# Edits to a minibinder against a bacterial lumazine-binding protein

Target, a bacterial lumazine-binding protein: MVIDEIRSFLNDYFDVLQDQNLTKFDNVFDSGSVLYSAQNGAVVVRPFNDYRVMVQGRESPESKDSPRLDEILMIDILSSEMALVKVRLRLFDSIMADYLNLMKVDGQWRIYAKHFHRVGDAI

Starting binder: DERYRVFFVRDGNGLKEVKAVIVTENGVLEATLRRKDGHFDVLIRIFSKKLEEVRVRKYRLDIPPENGFAAADAFFDHVEEALNELRRD

Here is the predicted structure of the unmutated complex.
């Protein structure tokens, strides 16, 4: 089922946020993807290349033995090629909520847009 | 294509409920996984194109309540089986 494909993809996504492996990163995020957030009335825009450089240049949660929280909240499957997902997760001391726009192209699911928002403190 | 919406509800003890609604050309499948004391229950309801309930499936999953991952896997196996039945209507 498509739901099982997306659940498997989301496990890969959660792992990438923790280990920051760039080979896995490139399988999860499309090279044309953009990250967005709204912060204090302003829009943060983070194209793929800028986000990839940030990930490459910082210590990973895994390297710091940071606890994980990996929660799928909602999966909305429009078709076998397109889905919208909501997740909640921990990054260091932050609880994050993500809205992920997924497409399956050439047999592979990837993120094409991510909206992210800090929703609380982890500790 | 078939359209799905799936919600996952958690509390301090882990996975509490999964609700799936699947809309097909032949009707609608509504499925619920619910944590109970010592197990999980599955309820699958199948509706015709006129939204009349035509089939109900109930399952008990003898899976420990702390293992929501295994419960969700078993749940989606039952959902797939019911969905294949609906596709053949």
């Amino acid at each position: 089922m498509v739901i099982d494909e997306i659940r498997s993809f989301l496990n890969d996504y959660f792992d990438v946020l923790q280990d920051q492996n760039l080979t896995k990163f490139d399988n999860v995020f499309d090279s044309g993807s953009v990250l967005y957030s709204a912060q204090n009335g302003a829009v943060v825009v983070r194209p793929f290349n800028d986000y990839r450089v940030m990930v490459q240049g910082r210590e990973s949660p895994e390297s710091k033995d940071s606890p994980r929280l990996d929660e799928i909240l909602m999966i909305d499957i429009l078709s076998s090629e397109m889905a919208l997902v909501k997740v909640r997760l921990r990054l260091f001391d932050s609880i994050m909520a993500d809205y992920l726009n997924l497409m399956k192209v050439d047999g592979q699911w990837r993120i094409y847009a991510k909206h992210f928002h800090r929703v609380g403190d982890a500790i | 294509d078939e359209r799905y919406r799936v919600f996952f509800v958690r509390d301090g003890n882990g996975l509490k409920e999964v609700k799936a609604v699947i809309v097909t050309e032949n009707g609608v499948l509504e499925a619920t996984l619910r944590r109970k004391d010592g197990h999980f229950d599955v309820l699958i309801r199948i509706f015709s194109k006129k939204l009349e309930e035509v089939r109900v499936r109930k399952y008990r999953l003898d899976i420990p309540p702390e293992n929501g991952f295994a419960a969700a896997d078993a749940f989606f196996d039952h959902v797939e089986e019911a969905l294949n039945e609906l596709r053949r209507d």

All structures and binding outcomes described here were computed and scored by a model, not measured.

## Phe7Tyr/Phe8Tyr/Arg10Lys

Three edits were made in the binder's first strand. Phe7 lay against target Met74. Phe8 contacted target Ile72, Leu73 and Ile75 and shared a backbone hydrogen bond with Leu73, while binder Arg10 touched target Glu71 and hydrogen-bonded to the Ile72 backbone.

The variant was far inferior by the score, so the starting binder remained the parent sequence. No reliable pose was obtained. A hydroxyl at binder position 8 may have suited its hydrophobic surroundings poorly, but the three effects could not be separated.

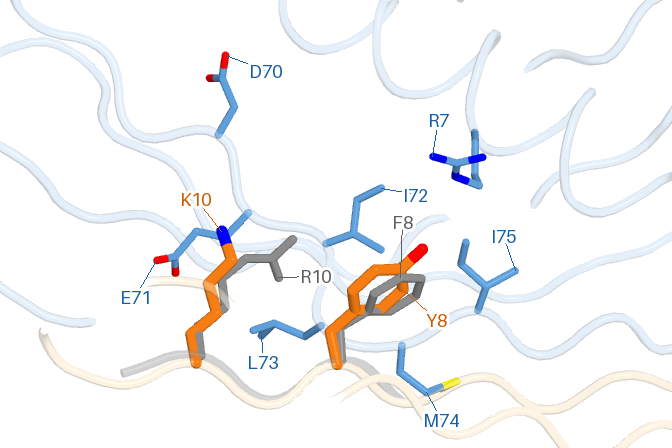
Phe8Tyr and Arg10Lys are shown near target Glu71 to Ile75, with old side chains in gray, new ones in orange and target residues in blue. Only one of the repeated predictions is pictured each time, with dashes for its possible hydrogen bonds; the text counts only contacts that most of the models share.

## Asp1Asn/Phe7Leu/Phe8Met

Asp1, in the binder's N-terminal loop, touched target Ser79, and binder Phe7 and Phe8 together covered the target strand from Ile72 to Ile75.

The edits were expected to reduce affinity greatly and were discarded. The model could not place the binder with confidence. Flexible methionine may have been a poor substitute for the ring of binder Phe8, although that edit was not isolated.

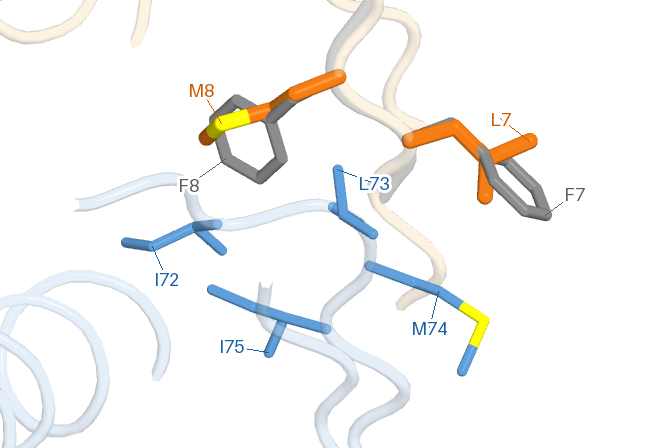
Phe8Met and Phe7Leu are shown with target Ile72, Leu73, Met74 and Ile75.

## Ala72Pro/Phe76Val/Glu80Ile

In the binder's first helix, Ala72 grazed target Arg7, Phe76 rested on target Ile3 and Arg7, and Glu80 touched target Met1 near the like charge of target Asp4.

The modelled interaction became much weaker, and the parent sequence was kept. No dependable pose emerged. Proline may have distorted the helix, and the two β-branched replacements also have lower helix propensity than alanine. Loss of the aromatic contact was another possible cause.

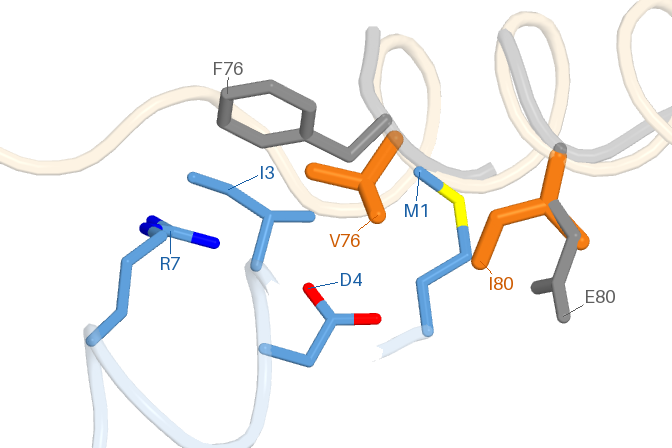
Phe76Val and Glu80Ile are overlaid on the parent's pose beside target Met1, Ile3, Asp4 and Arg7.

## Phe76Trp

Binder Phe76, whose ring met Ile3 and Arg7 of the target helix, was replaced with a larger aromatic residue.

This single edit was predicted to be very harmful and was rejected. The binder had no trustworthy placement, so its contacts could not be compared. The space against the target helix probably accommodated a phenyl ring better than the bulkier indole.

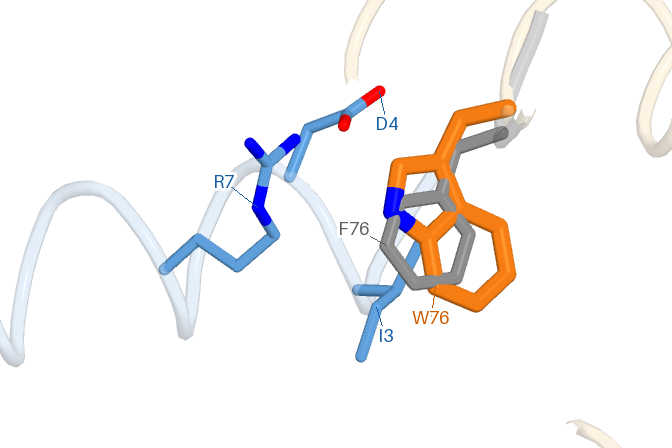
Phe76Trp is shown with target Ile3, Asp4 and Arg7.

## Phe7Arg

Phe7, which lay against target Met74 from the binder's first strand, was changed to arginine.

The variant was inferior by the score and was not retained. Binder Arg7 only brushed target Leu73, and the contact with target Met74 was gone. A charged side chain was presumably a poorer partner for methionine than a nonpolar one.

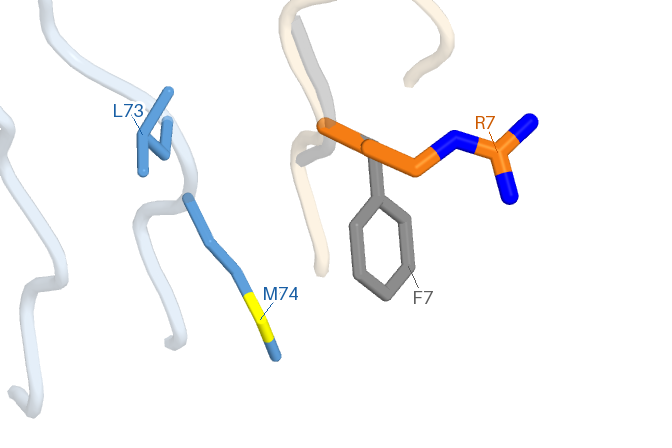
Phe7Arg is shown beside target Leu73 and Met74.

## Phe8Val/Arg10Gln

Two binder strand residues were shortened. Phe8 had contacted target Ile72, Leu73 and Ile75, and Arg10 had reached target Glu71 and the Ile72 backbone.

The pair was expected to reduce affinity sharply and was dropped. The binding geometry was uncertain. Valine may have been too small to cover the three hydrophobic target residues, though the glutamine could also have contributed.

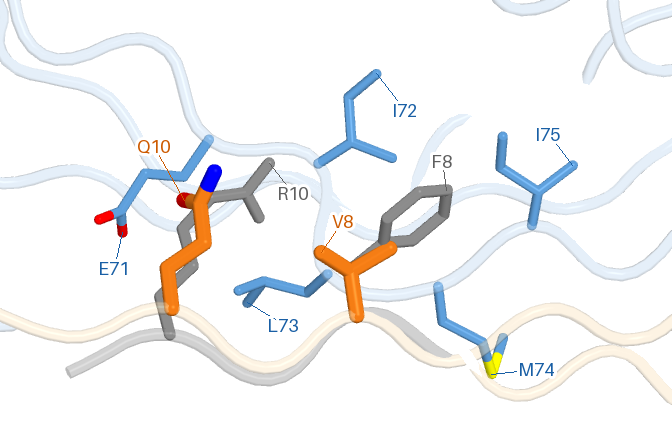
Phe8Val and Arg10Gln are shown along target Glu71 to Ile75.

## Arg5Ile/Phe76Ser/Val79Tyr

Binder Arg5, on the first strand, formed a salt bridge with target Asp76. On the binder helix, Phe76 contacted target Ile3 and Arg7, and Val79 lightly touched target Met1.

The modelled interaction weakened greatly, leaving the parent sequence unchanged. No credible pose was found. A small polar serine probably could not replace the packing of binder Phe76, but neither of the other edits could be excluded as a cause.

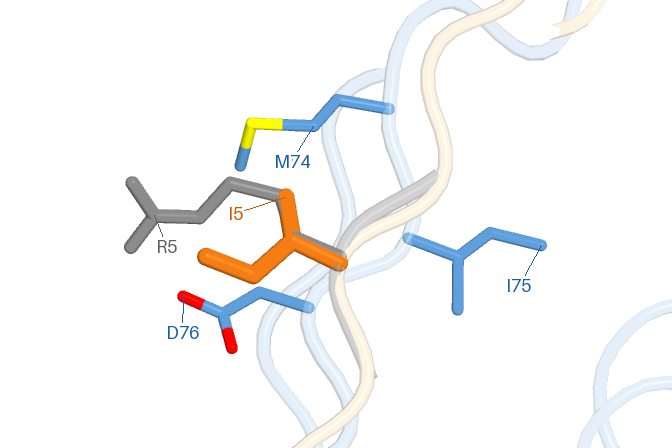
Arg5Ile is shown with target Met74, Ile75 and Asp76.

## Arg10Met/Asp73Tyr/Phe76Glu

Binder Arg10 contacted target Glu71 and Ile72. In the binder helix, Asp73 formed a salt bridge with target Arg7, and Phe76 lay on both that arginine and target Ile3.

The combination was predicted to be strongly harmful and was set aside. The complex could not be modelled with confidence. Tyrosine lacked the charge for a salt bridge and glutamate put a charge in place of a hydrophobic ring, so the hold on the target helix plausibly suffered.

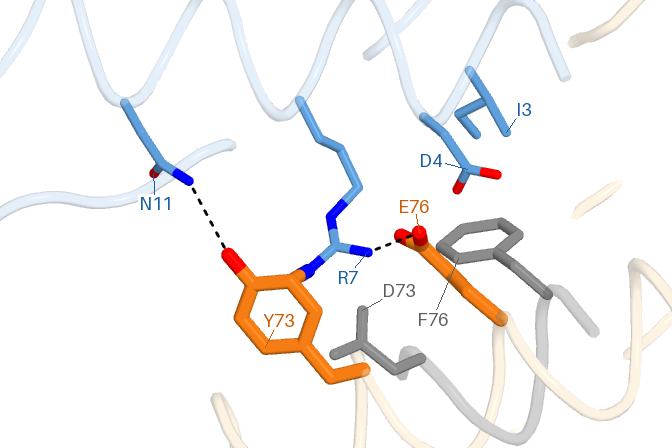
Phe76Glu and Asp73Tyr are shown with target Ile3, Asp4, Arg7 and Asn11.

## Asp77Arg

This edit reversed the charge of Asp77, a binder helix residue with no consistent target contact.

The variant was superior by the score and became the parent sequence. Binder Arg77 formed a salt bridge with target Asp4, while the contacts of binder Tyr4 with target Met1 and binder Val6 with target Ile3 were lost. The gain probably came from bringing a positive charge to an acidic part of the binder helix that faced a target carboxylate.

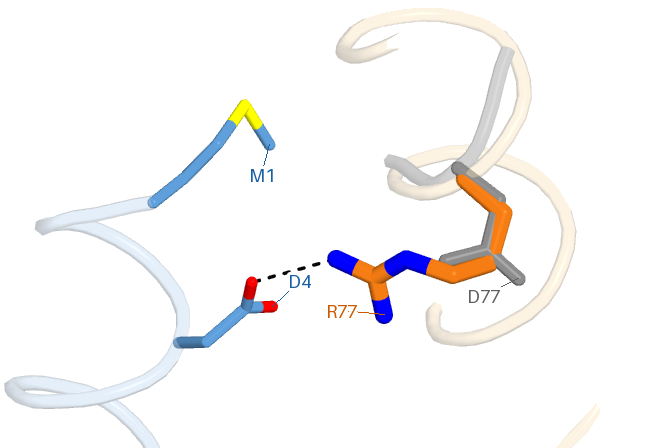
Asp77Arg is shown with target Met1 and Asp4.

## Arg10Tyr

Binder Arg10, which in the new parent touched only target Glu71, was replaced with tyrosine.

The edit was expected to enhance affinity and was carried forward. Binder Tyr10 lay across target Glu71, Ile72 and Leu73 and hydrogen-bonded to the Ile72 backbone. The ring apparently covered more of the target strand than arginine had, while still allowing a polar contact.

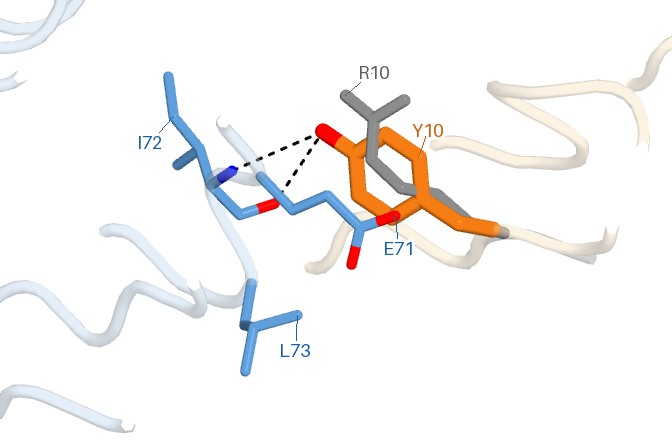
Arg10Tyr is shown with target Glu71, Ile72 and Leu73.

## Arg5Leu/Arg55Asp

Binder Arg5 was paired with target Asp76, whereas Arg55, in the binder's fifth strand, made no persistent contact with the target.

The modelled interaction became stronger, and both edits entered the parent sequence. Binder Leu5 rested against target Met74 and Asp76, and binder Arg3 took over the salt bridge. Binder Asp55 remained without a stable contact. Leucine may have added nonpolar packing at no cost in ion pairs, but its contribution was not separated from that of Arg55Asp.

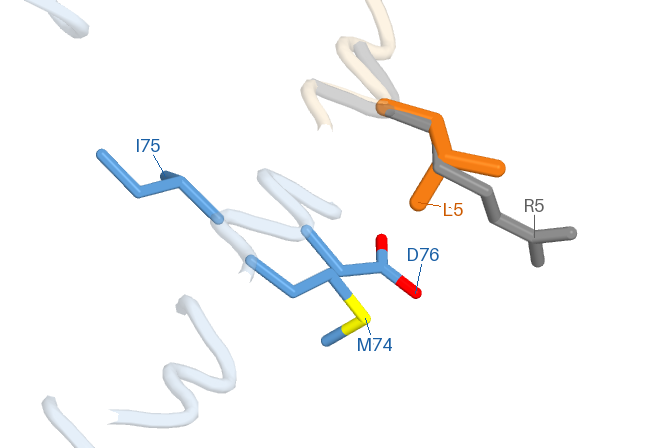
Arg5Leu is shown with target Met74, Ile75 and Asp76.

## Phe7Leu/Arg57Lys/Phe69Gln

Binder Phe7 contacted target Met74. Arg57, in the binder's fifth strand, had no regular target partner, and Phe69, in its first helix, skimmed target Arg7 and Asn11.

The set was predicted to be helpful, and all three edits were adopted. Binder Leu7 kept the contact with target Met74, Gln69 grazed target Arg7, and Lys57 gained no partner. Elsewhere, binder Tyr4, Val6 and Val79 gained contacts with target Val2, Ile3 and Met1, respectively, while binder Arg3 and Arg77 lost their salt bridges.

The binder may have settled closer to the target's hydrophobic N-terminus, although no single edit could be credited. Leucine was evidently tolerated at binder position 7 here, which suggested that it had not been the main liability in Asp1Asn/Phe7Leu/Phe8Met.

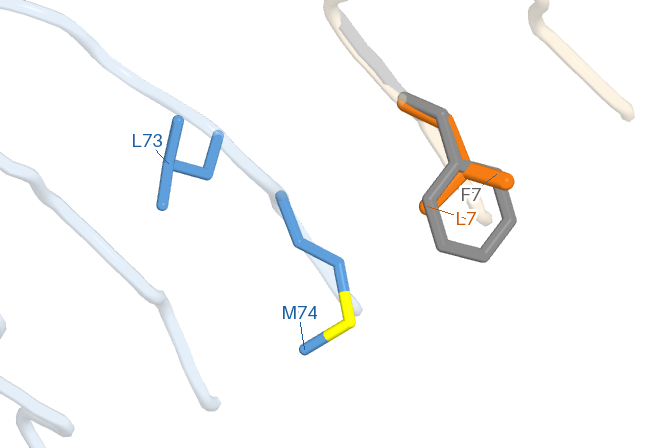
Phe7Leu is shown with target Leu73 and Met74.

## Ala72Ile

Ala72, a binder helix residue in marginal contact with target Arg7, was enlarged to isoleucine.

The edit was expected to reduce affinity and was not kept. Binder Ile72 made fuller contact with target Arg7, and the salt bridge from binder Arg77 to target Asp4 returned. However, binder Tyr4 and Val6 lost their contacts with target Val2 and Ile3, respectively, and binder Tyr10 lost its hydrogen bond. The added bulk may have shifted the binder at the expense of its strand contacts.

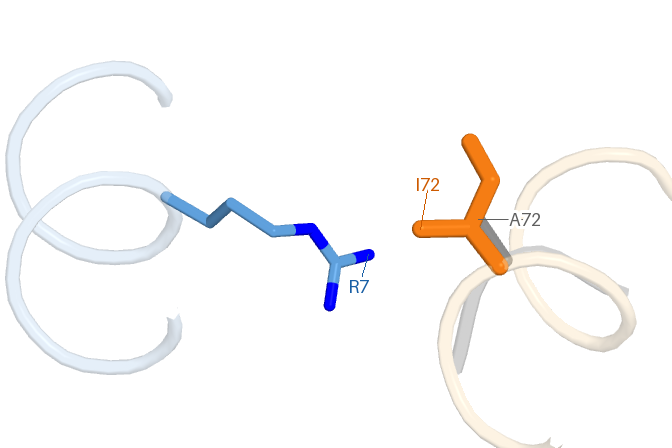
Ala72Ile is shown beside target Arg7.

## Asp1Asn

Binder Asp1, by then only in glancing contact with target Ser79, was changed to its neutral amide.

The edit was predicted to be harmless but gave no advantage, so the parent sequence stood. Binder Asn1 had no lasting target contact, suggesting that the charge of this terminal side chain mattered little.

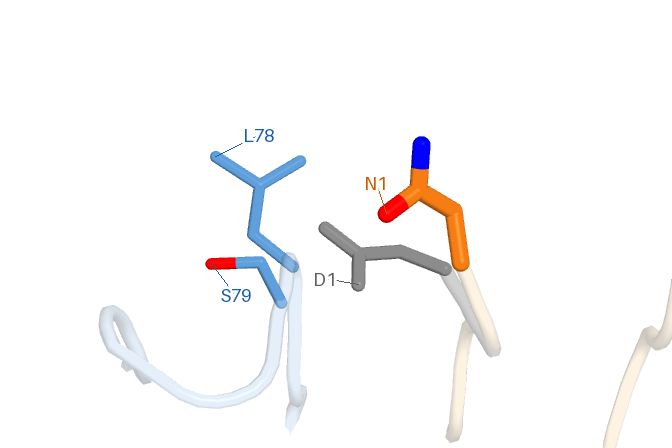
Asp1Asn is shown near target Leu78 and Ser79.

## Tyr4Ile/Val79Tyr

Tyr4, on the binder's first strand, contacted target Val2, Ile3 and Ile77 and shared a backbone hydrogen bond with Ile77. Val79, on the binder helix, rested on target Met1.

The variant was far inferior by the score and was rejected. Binder Ile4 kept only the interactions with target Ile77, and binder Tyr79 touched target Ile3 instead of Met1. Binder Val6 lost target Ile3, and target Met1 lost both its contact with binder Phe76 and its hydrogen bond with binder Glu80. A restored salt bridge from binder Arg3 to target Asp76 did not compensate. Moving the aromatic bulk from strand to helix probably spoiled the fit around the target's N-terminus.

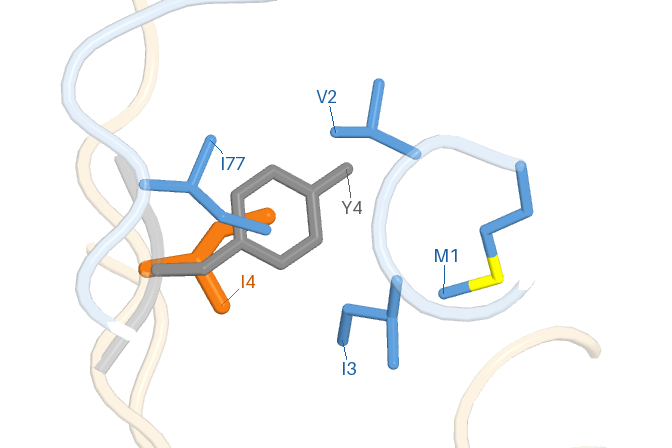
Tyr4Ile is shown with target Met1, Val2, Ile3 and Ile77.

## Val9Leu

Val9, a residue of the binder's first strand without a stable target contact, was changed to leucine.

The modelled interaction was essentially unchanged, and valine was retained. Binder Leu9 also found no steady partner, which likely explained the neutral result.

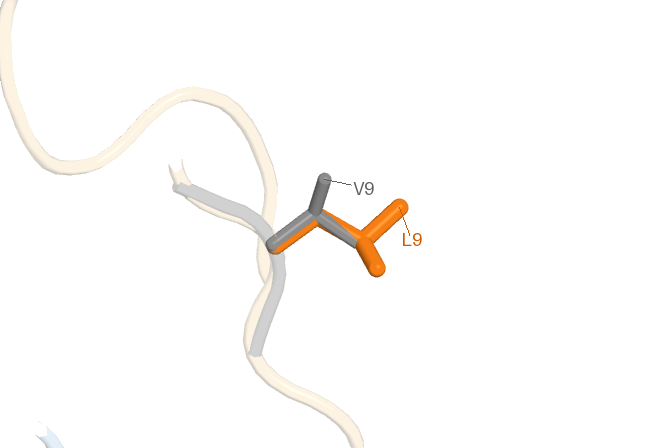
Val9Leu is shown with no target residue close enough to be drawn.

## Tyr10Lys/Phe76Tyr

Binder Tyr10 covered target Glu71 to Leu73 and hydrogen-bonded to the Ile72 backbone. Binder Phe76 sat among target Met1, Ile3 and Arg7.

The edits were predicted to be very harmful and were discarded. No reliable pose was available to explain the result. Losing the ring at binder position 10, introducing a hydroxyl into the largely nonpolar site around position 76, or both may have been responsible.

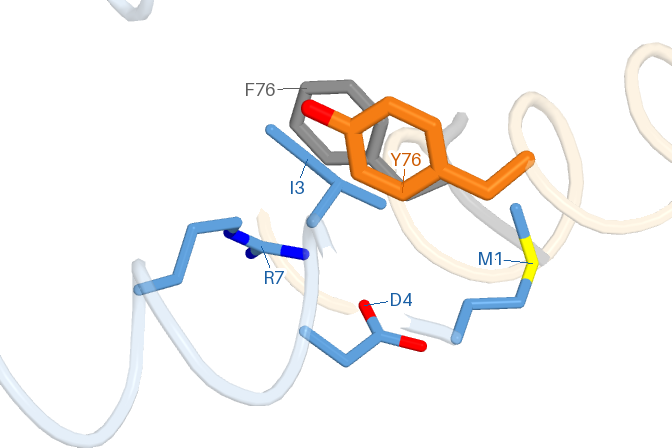
Phe76Tyr is shown with target Met1, Ile3, Asp4 and Arg7.

## Arg5Leu/Phe7Leu/Arg10Tyr/Arg55Asp/Arg57Lys/Phe69Gln/Asp77Arg

The best design overall carried these seven edits. It was far superior to the starting binder by the score, and its interface was predicted with confidence.

Final binder: DERYLVLFVYDGNGLKEVKAVIVTENGVLEATLRRKDGHFDVLIRIFSKKLEEVDVKKYRLDIPPENGQAAADAFFRHVEEALNELRRD

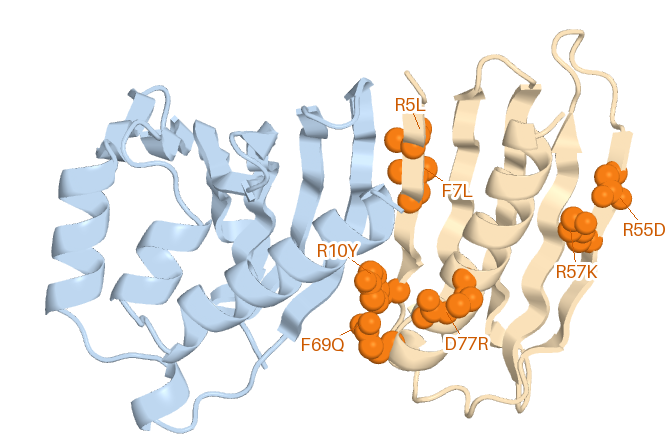
The final complex is shown with the target in pale blue, the binder in pale orange and the side chains that differ from the start as orange spheres.

## What the predictions favored

The predictions favored a binder strand paired with the target strand, with backbone hydrogen bonds from binder Tyr4, Val6 and Phe8 to target Ile77, Ile75 and Leu73. The preferred side chains were mostly nonpolar: leucines at binder positions 5 and 7 against target Met74, valine at 6 against target Ile3, and aromatic rings at 4, 8 and 10. A single edit supported Tyr10, whereas the evidence for Tyr4 and Phe8 came only from combined edits.

On the binder helix, the favored arrangement placed Phe76 against target Met1, Ile3 and Arg7, Asp73 opposite target Arg7, and Val79 and Glu80 beside target Met1. Arginine was preferred to aspartate at binder position 77, near target Asp4, although its salt bridge was absent from the final model.

The predictions argued against arginine at binder position 7, added bulk at 72, and replacement of binder Phe8 or Phe76, since every variant that altered either phenylalanine scored far worse. An extra salt bridge did not appear to make up for lost packing around the target's N-terminus.